# Side-chain replacements in a minibinder against a DUF4093 domain

The target is a DUF4093 domain-containing protein from Erysipelotrichia.

Target sequence: MKRYLNAILVVEGKADKAYLANYFASEIVVVNGYEMAKPTLDYLKDKQVIVLTDPDEAGQWIRQKLNRELNKVINVEVDSKQCIRGFKKGVAECTIAEIFKKLQPYILKEPYKEGKITTADLQKIGLINDVELRTFVCQKLHLGRCNLKQLIKRLNYHRIQLEELQKLIKEYHGN

Starting binder sequence: GRAKRIRYRIEQLRKYSANIAFLAELLRQDMEEMRRDGKSTEEKIADARENERVIRLNARNFRRALRKLEAILAE

All structures and effects described here come from a predictive model, and none rests on a binding measurement.

## Round 1: K4Y and R53K

Binder K4, on helix 1, grazes target F87. R53, on helix 2, hydrogen-bonds to the target's N22 backbone but lies near the like charge of its K2. The pair of replacements leaves predicted binding essentially unchanged, and the starting design remains the current lead. Y4 rests against target G86 and F87, while K53 holds no lasting contact, so a gain and a loss may cancel.

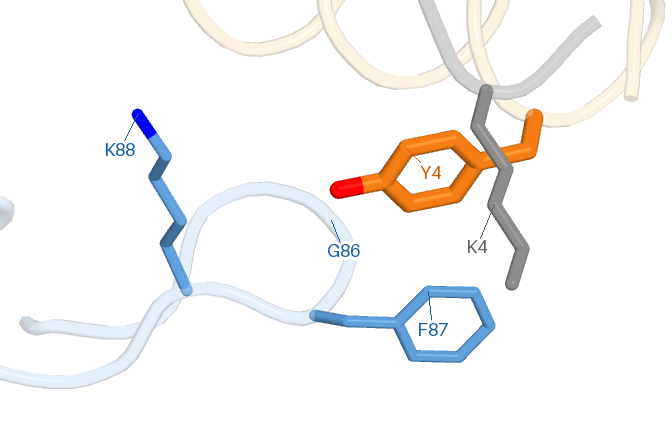
K4Y beside target G86, F87 and K88, with the old side chain gray, the new one orange and target residues blue. In every panel, a dashed line is a polar contact in that particular model; some don't hold up in repeat predictions, and the text doesn't count them.

## Round 2: E11K and F22S

On helix 1, E11 lies against target R85, and F22 covers the target's I96, A97 and F100. The variant is expected to be a far weaker binder. It cannot be placed reliably, plausibly because serine leaves the hydrophobic patch uncovered, although a lysine near R85 could also be repelled.

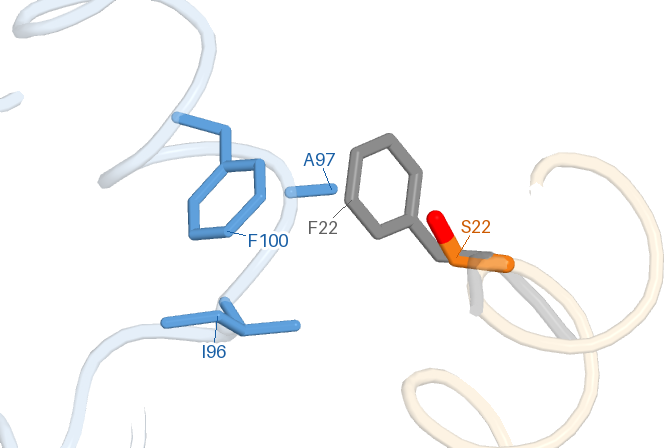
F22S, laid onto the earlier pose, with target I96, A97 and F100.

## Round 3: E11Q and N58H

Binder E11 touches target R85, and N58, on helix 2, hydrogen-bonds to target Y23. These replacements are predicted to destabilize the complex. Q11 shifts to target I84, and H58 keeps the hydrogen bond while also packing against Y23. However, binder R53 and L57 both lose target N22, and A46 loses its backbone bond to target M1, suggesting that helix 2 sits less well.

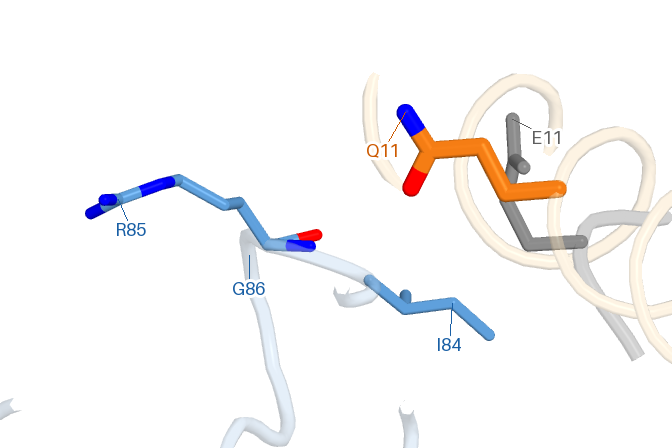
E11Q with target I84, R85 and G86.

## Round 4: E11Q and L26F

The same replacement beside target R85 now accompanies one at L26, a helix 1 residue that meets target F100. Much weaker binding is predicted, with no dependable arrangement of the two chains. Since Q11 still allowed a defined complex in round 3, suspicion falls on F26, whose ring may be too bulky here.

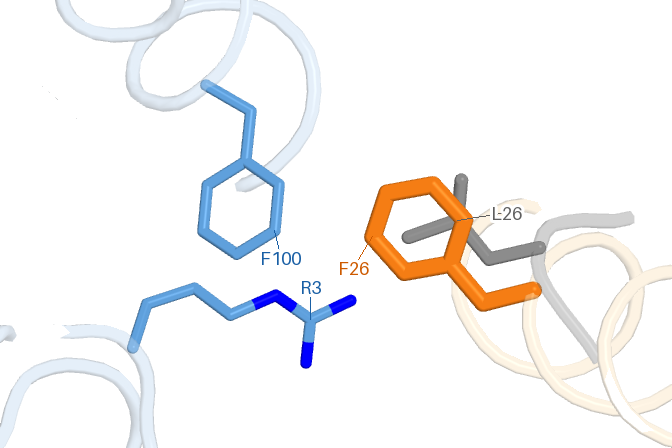
L26F with target R3 and F100.

## Round 5: L23V and N51S

Binder L23, on helix 1, packs against target Y23 and I96, whereas N51, on helix 2, only brushes target R3. By the score, the result is greatly inferior, and its position on the target is uncertain. Valine is shorter than leucine and less suited to a helix, which may weaken the hydrophobic contact, but the serine's part is unresolved.

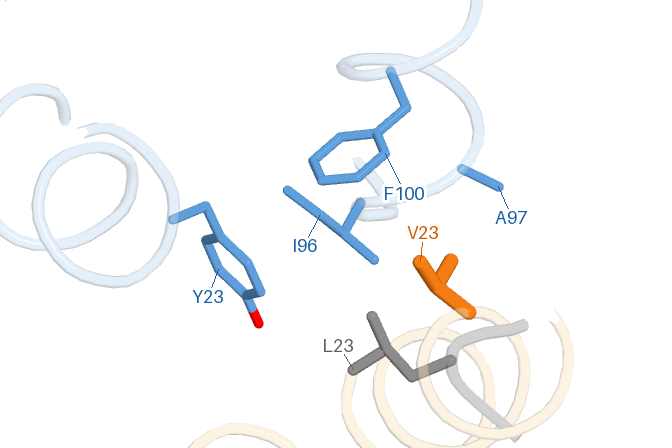
L23V, overlaid on the earlier pose, with target Y23, I96, A97 and F100.

## Round 6: N51Y, V54A and L57M

All three positions lie on helix 2, where N51 skims target R3, V54 leans on target Y23 and L57 on target N22. The variant is predicted to bind more tightly and becomes the current lead. Y51 hydrogen-bonds to R3, A54 retains only a light touch on Y23, and M57 stays against N22. On helix 1, Y8 gains target I84 and F87, and E11 moves from target R85 to I84. Tyrosine's longer reach and alanine's small size may let the binder settle differently, though no single replacement can be credited.

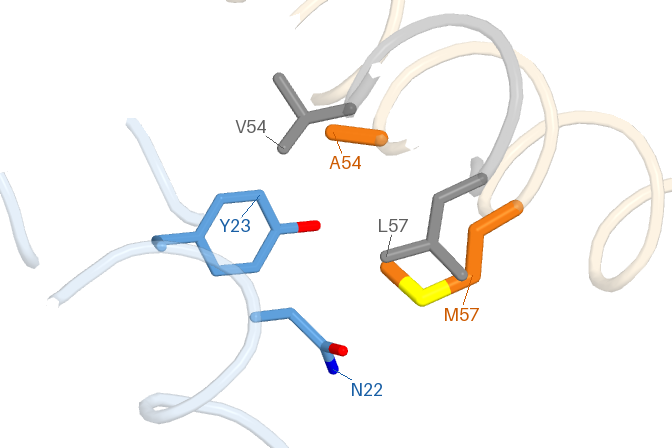
L57M and V54A with target N22 and Y23.

## Round 7: A18G, F22Q and E50D

In the current lead, A18 on helix 1 just reaches target T95, and F22 covers target I96, A97 and F100. E50, on helix 2, touches target M1 and hydrogen-bonds to the target's K2 backbone. The combination is predicted to destabilize the complex severely, leaving no trustworthy binding geometry. Glutamine is probably too polar for the patch, while glycine may loosen the helix and aspartate may fall short of K2.

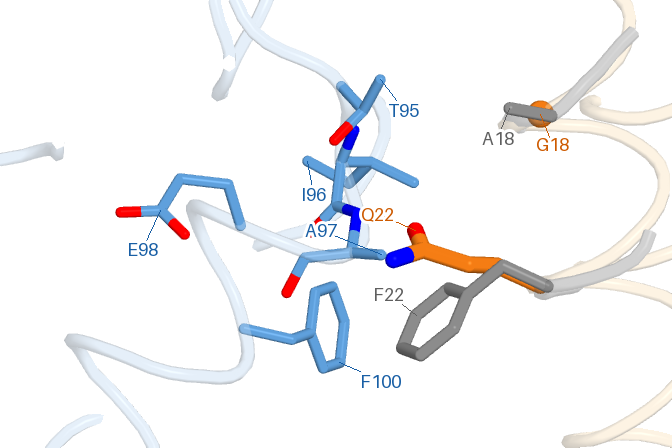
F22Q and A18G, placed on the earlier pose, with target T95, I96, A97, E98 and F100.

## Round 8: K4N, N19D and A54D

Binder K4 now lies against target G86 and F87. N19, on helix 1, packs against target I96 and hydrogen-bonds to its backbone and to target Y19, while A54 grazes target Y23. A much weaker binder is expected. D54 forms a salt bridge with target R3, but D19 loses the bond to Y19, N4 scarcely reaches F87, and binder Y8, E11 and K15 all leave target I84. The salt bridge probably cannot repay these losses and the cost of shielding two new carboxylates from water.

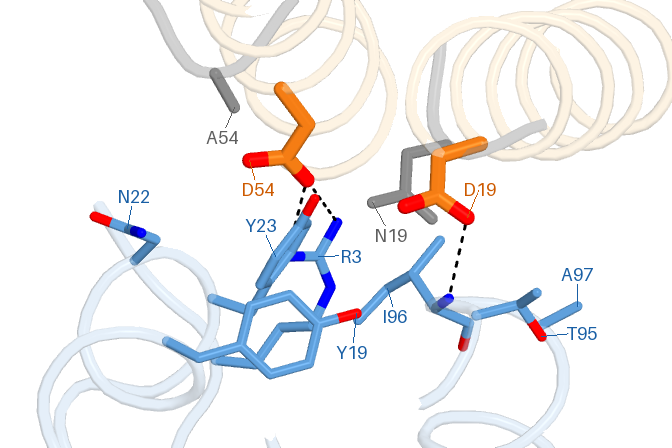
N19D and A54D with target R3, Y19, N22, Y23, T95, I96 and A97.

## Round 9: F22P and L26Y

Binder F22 and L26 both contact target F100, with F22 also spanning I96 and A97. This variant is far inferior by the score and finds no convincing placement. Proline removes the aromatic ring and probably distorts helix 1, while tyrosine may crowd position 26, as suspected for phenylalanine.

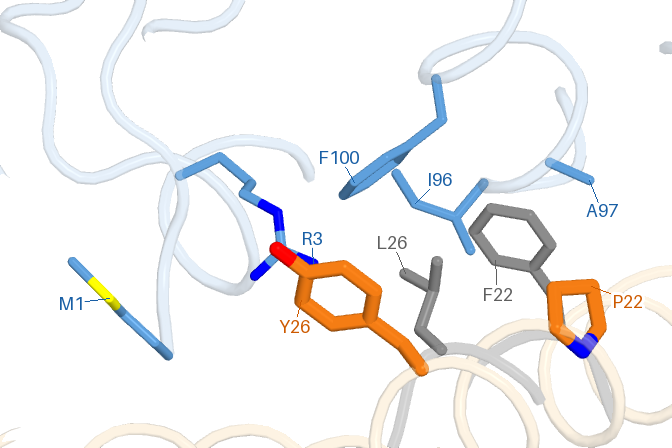
L26Y and F22P, superimposed on the earlier pose, with target M1, R3, I96, A97 and F100.

## Round 10: E11L, N19Q and L23V

Along helix 1, E11 touches target I84, N19 bonds to target Y19 and the I96 backbone, and L23 meets target Y23. Together the replacements are predicted to destabilize the complex greatly, and the binding mode is left unresolved. Glutamine's extra methylene may misplace the amide, and valine again shortens position 23, but neither effect is isolated.

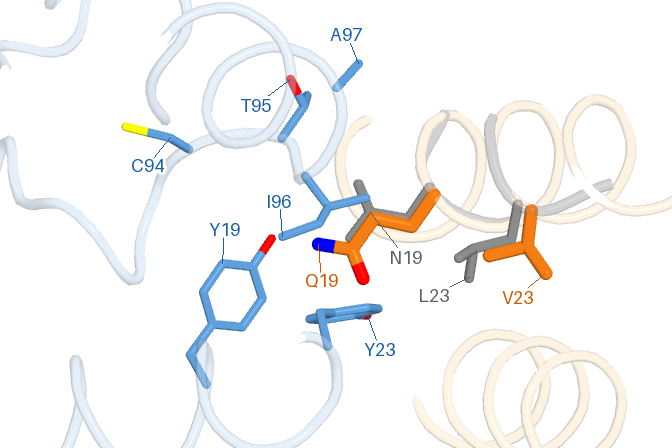
N19Q and L23V, laid onto the earlier pose, with target Y19, Y23, C94, T95, I96 and A97.

## Round 11: K44M and M57L

On helix 2, K44 has no persistent target contact, and M57 rests on target N22. These replacements are predicted to stabilize the complex, and the variant takes over as the current lead. M44 also stays clear of the target, the restored L57 still meets N22, and binder D47 gains a hydrogen bond to the target's M1 backbone. That bond may help, but the contacts at the replaced positions do not explain the improvement.

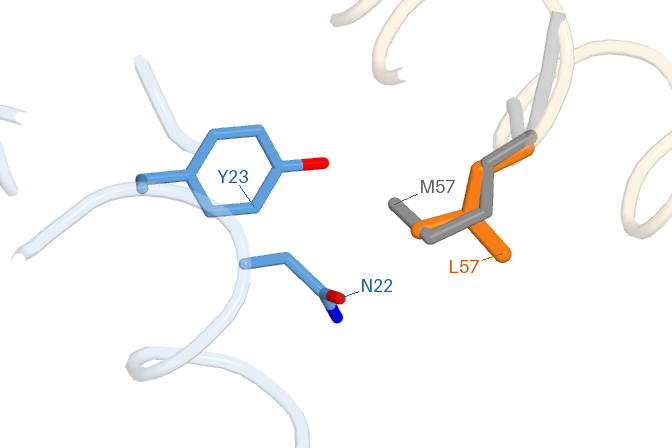
M57L with target N22 and Y23.

## Round 12: D30A, D47F and Y51R

Binder D30, on helix 1, forms a salt bridge with target R3. On helix 2, D47 hydrogen-bonds to the target's M1 backbone and Y51 to R3. The variant is predicted to bind far more weakly, and no reliable complex emerges. The likely reason is that it strips polar partners from the target's N-terminus while bringing a positive charge toward R3.

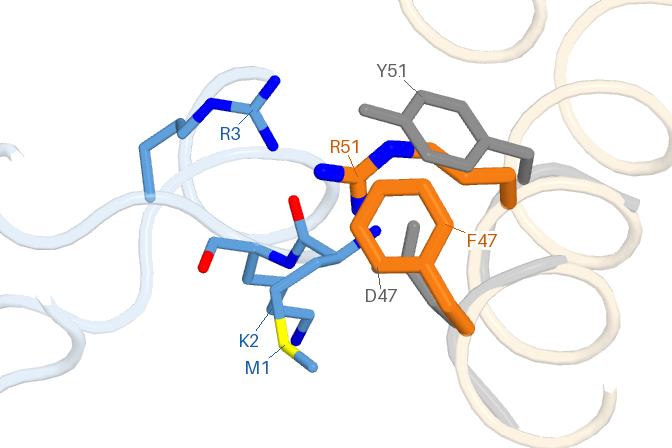
Y51R and D47F, overlaid on the earlier pose, with target M1, K2 and R3.

## Round 13: N19V and F22E

Binder N19 hydrogen-bonds to target Y19 and the I96 backbone, one helical turn from F22 on its hydrophobic patch. The expected result is a much weaker binder, whose orientation remains undetermined. Valine's side chain cannot form those bonds, and glutamate would set a charge against nonpolar surface, so either could be responsible.

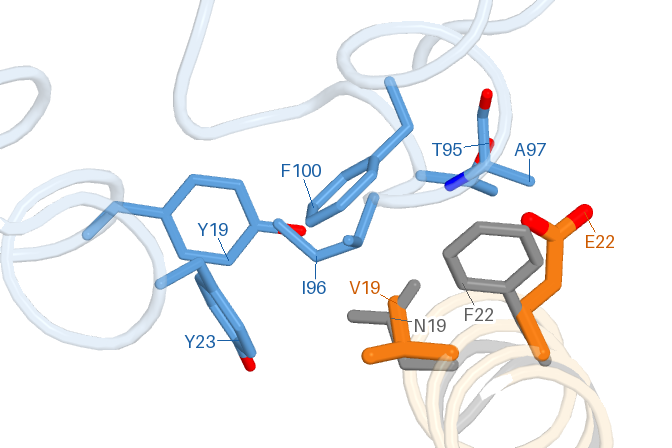
F22E and N19V, placed on the earlier pose, with target Y19, Y23, T95, I96, A97 and F100.

## Round 14: A18E and L57M

Binder A18 lightly touches target T95, and L57 lies against target N22. The variant is inferior by the score. E18 packs against T95 and M57 extends to target Y23, yet binder K15 loses target I84. Added contact therefore need not help. Together with round 11, this hints that leucine suits position 57 better, although both comparisons include a second replacement.

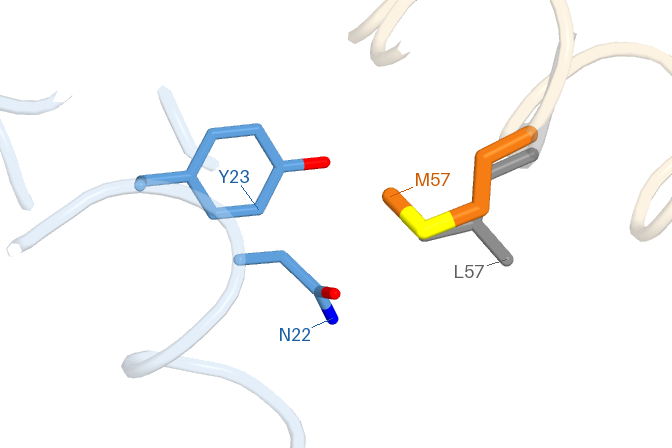
L57M with target N22 and Y23.

## Round 15: A54V and N61F

On helix 2, A54 brushes target Y23, while N61 has no stable target partner. Predicted binding is much weaker, and the binder has no well-defined position. Valine was accommodated in the starting design, so either it fits poorly in the altered interface or F61 is disruptive; the contacts cannot distinguish these.

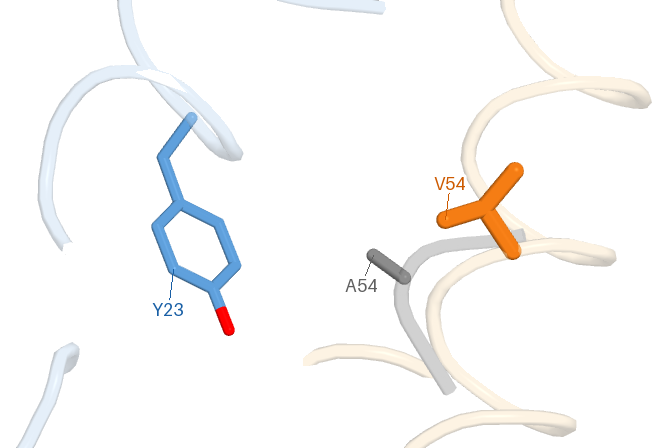
A54V, superimposed on the earlier pose, with target Y23.

## The final design and what the predictions favor

The best design is the current lead from round 11, which carries K44M, N51Y and V54A, with L57 restored. It is predicted to bind much more tightly than the starting design, through a confidently modelled interface.

Final binder sequence: GRAKRIRYRIEQLRKYSANIAFLAELLRQDMEEMRRDGKSTEEMIADAREYERAIRLNARNFRRALRKLEAILAE

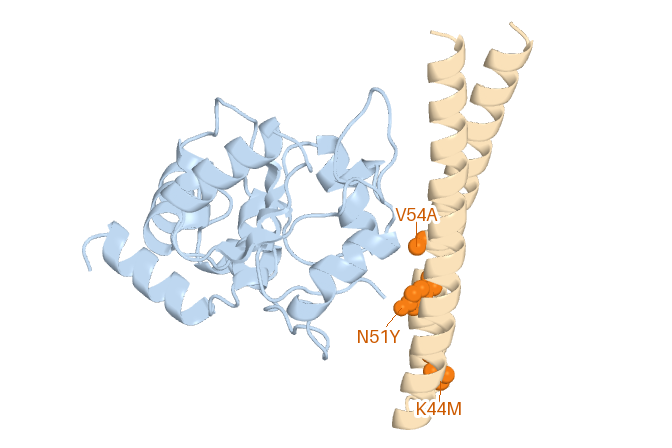
The final complex, with the target pale blue, the binder pale orange and side chains that differ from the start as orange spheres.

Because replacements always came in groups, preferences at single positions remain inferences. On helix 1, the predictions favor a large hydrophobic ring at binder position 22, covering target I96, A97 and F100, flanked by L23 against target Y23 and L26 against F100. They favor asparagine at position 19, whose short, neutral amide bonds to target Y19 and the I96 backbone. Binder K4, Y8, E11, Q12 and K15 extend the interface along the target loop that holds I84 and F87.

At the target's N-terminus, the predictions favor acidic and hydrogen-bonding partners: D30 and Y51 for R3, and D47 for the M1 backbone. Against target N22 and Y23, the preferred helix 2 surface combines R53, a small A54, L57 and the hydrogen-bonding N58.

The predictions argue against polar residues or proline at binder position 22, valine at 23, aromatic rings at 26, and any of the tested alternatives to N19. They also disfavor trading the partners of target R3 for positive charge, or gaining a local contact at the expense of the wider fit.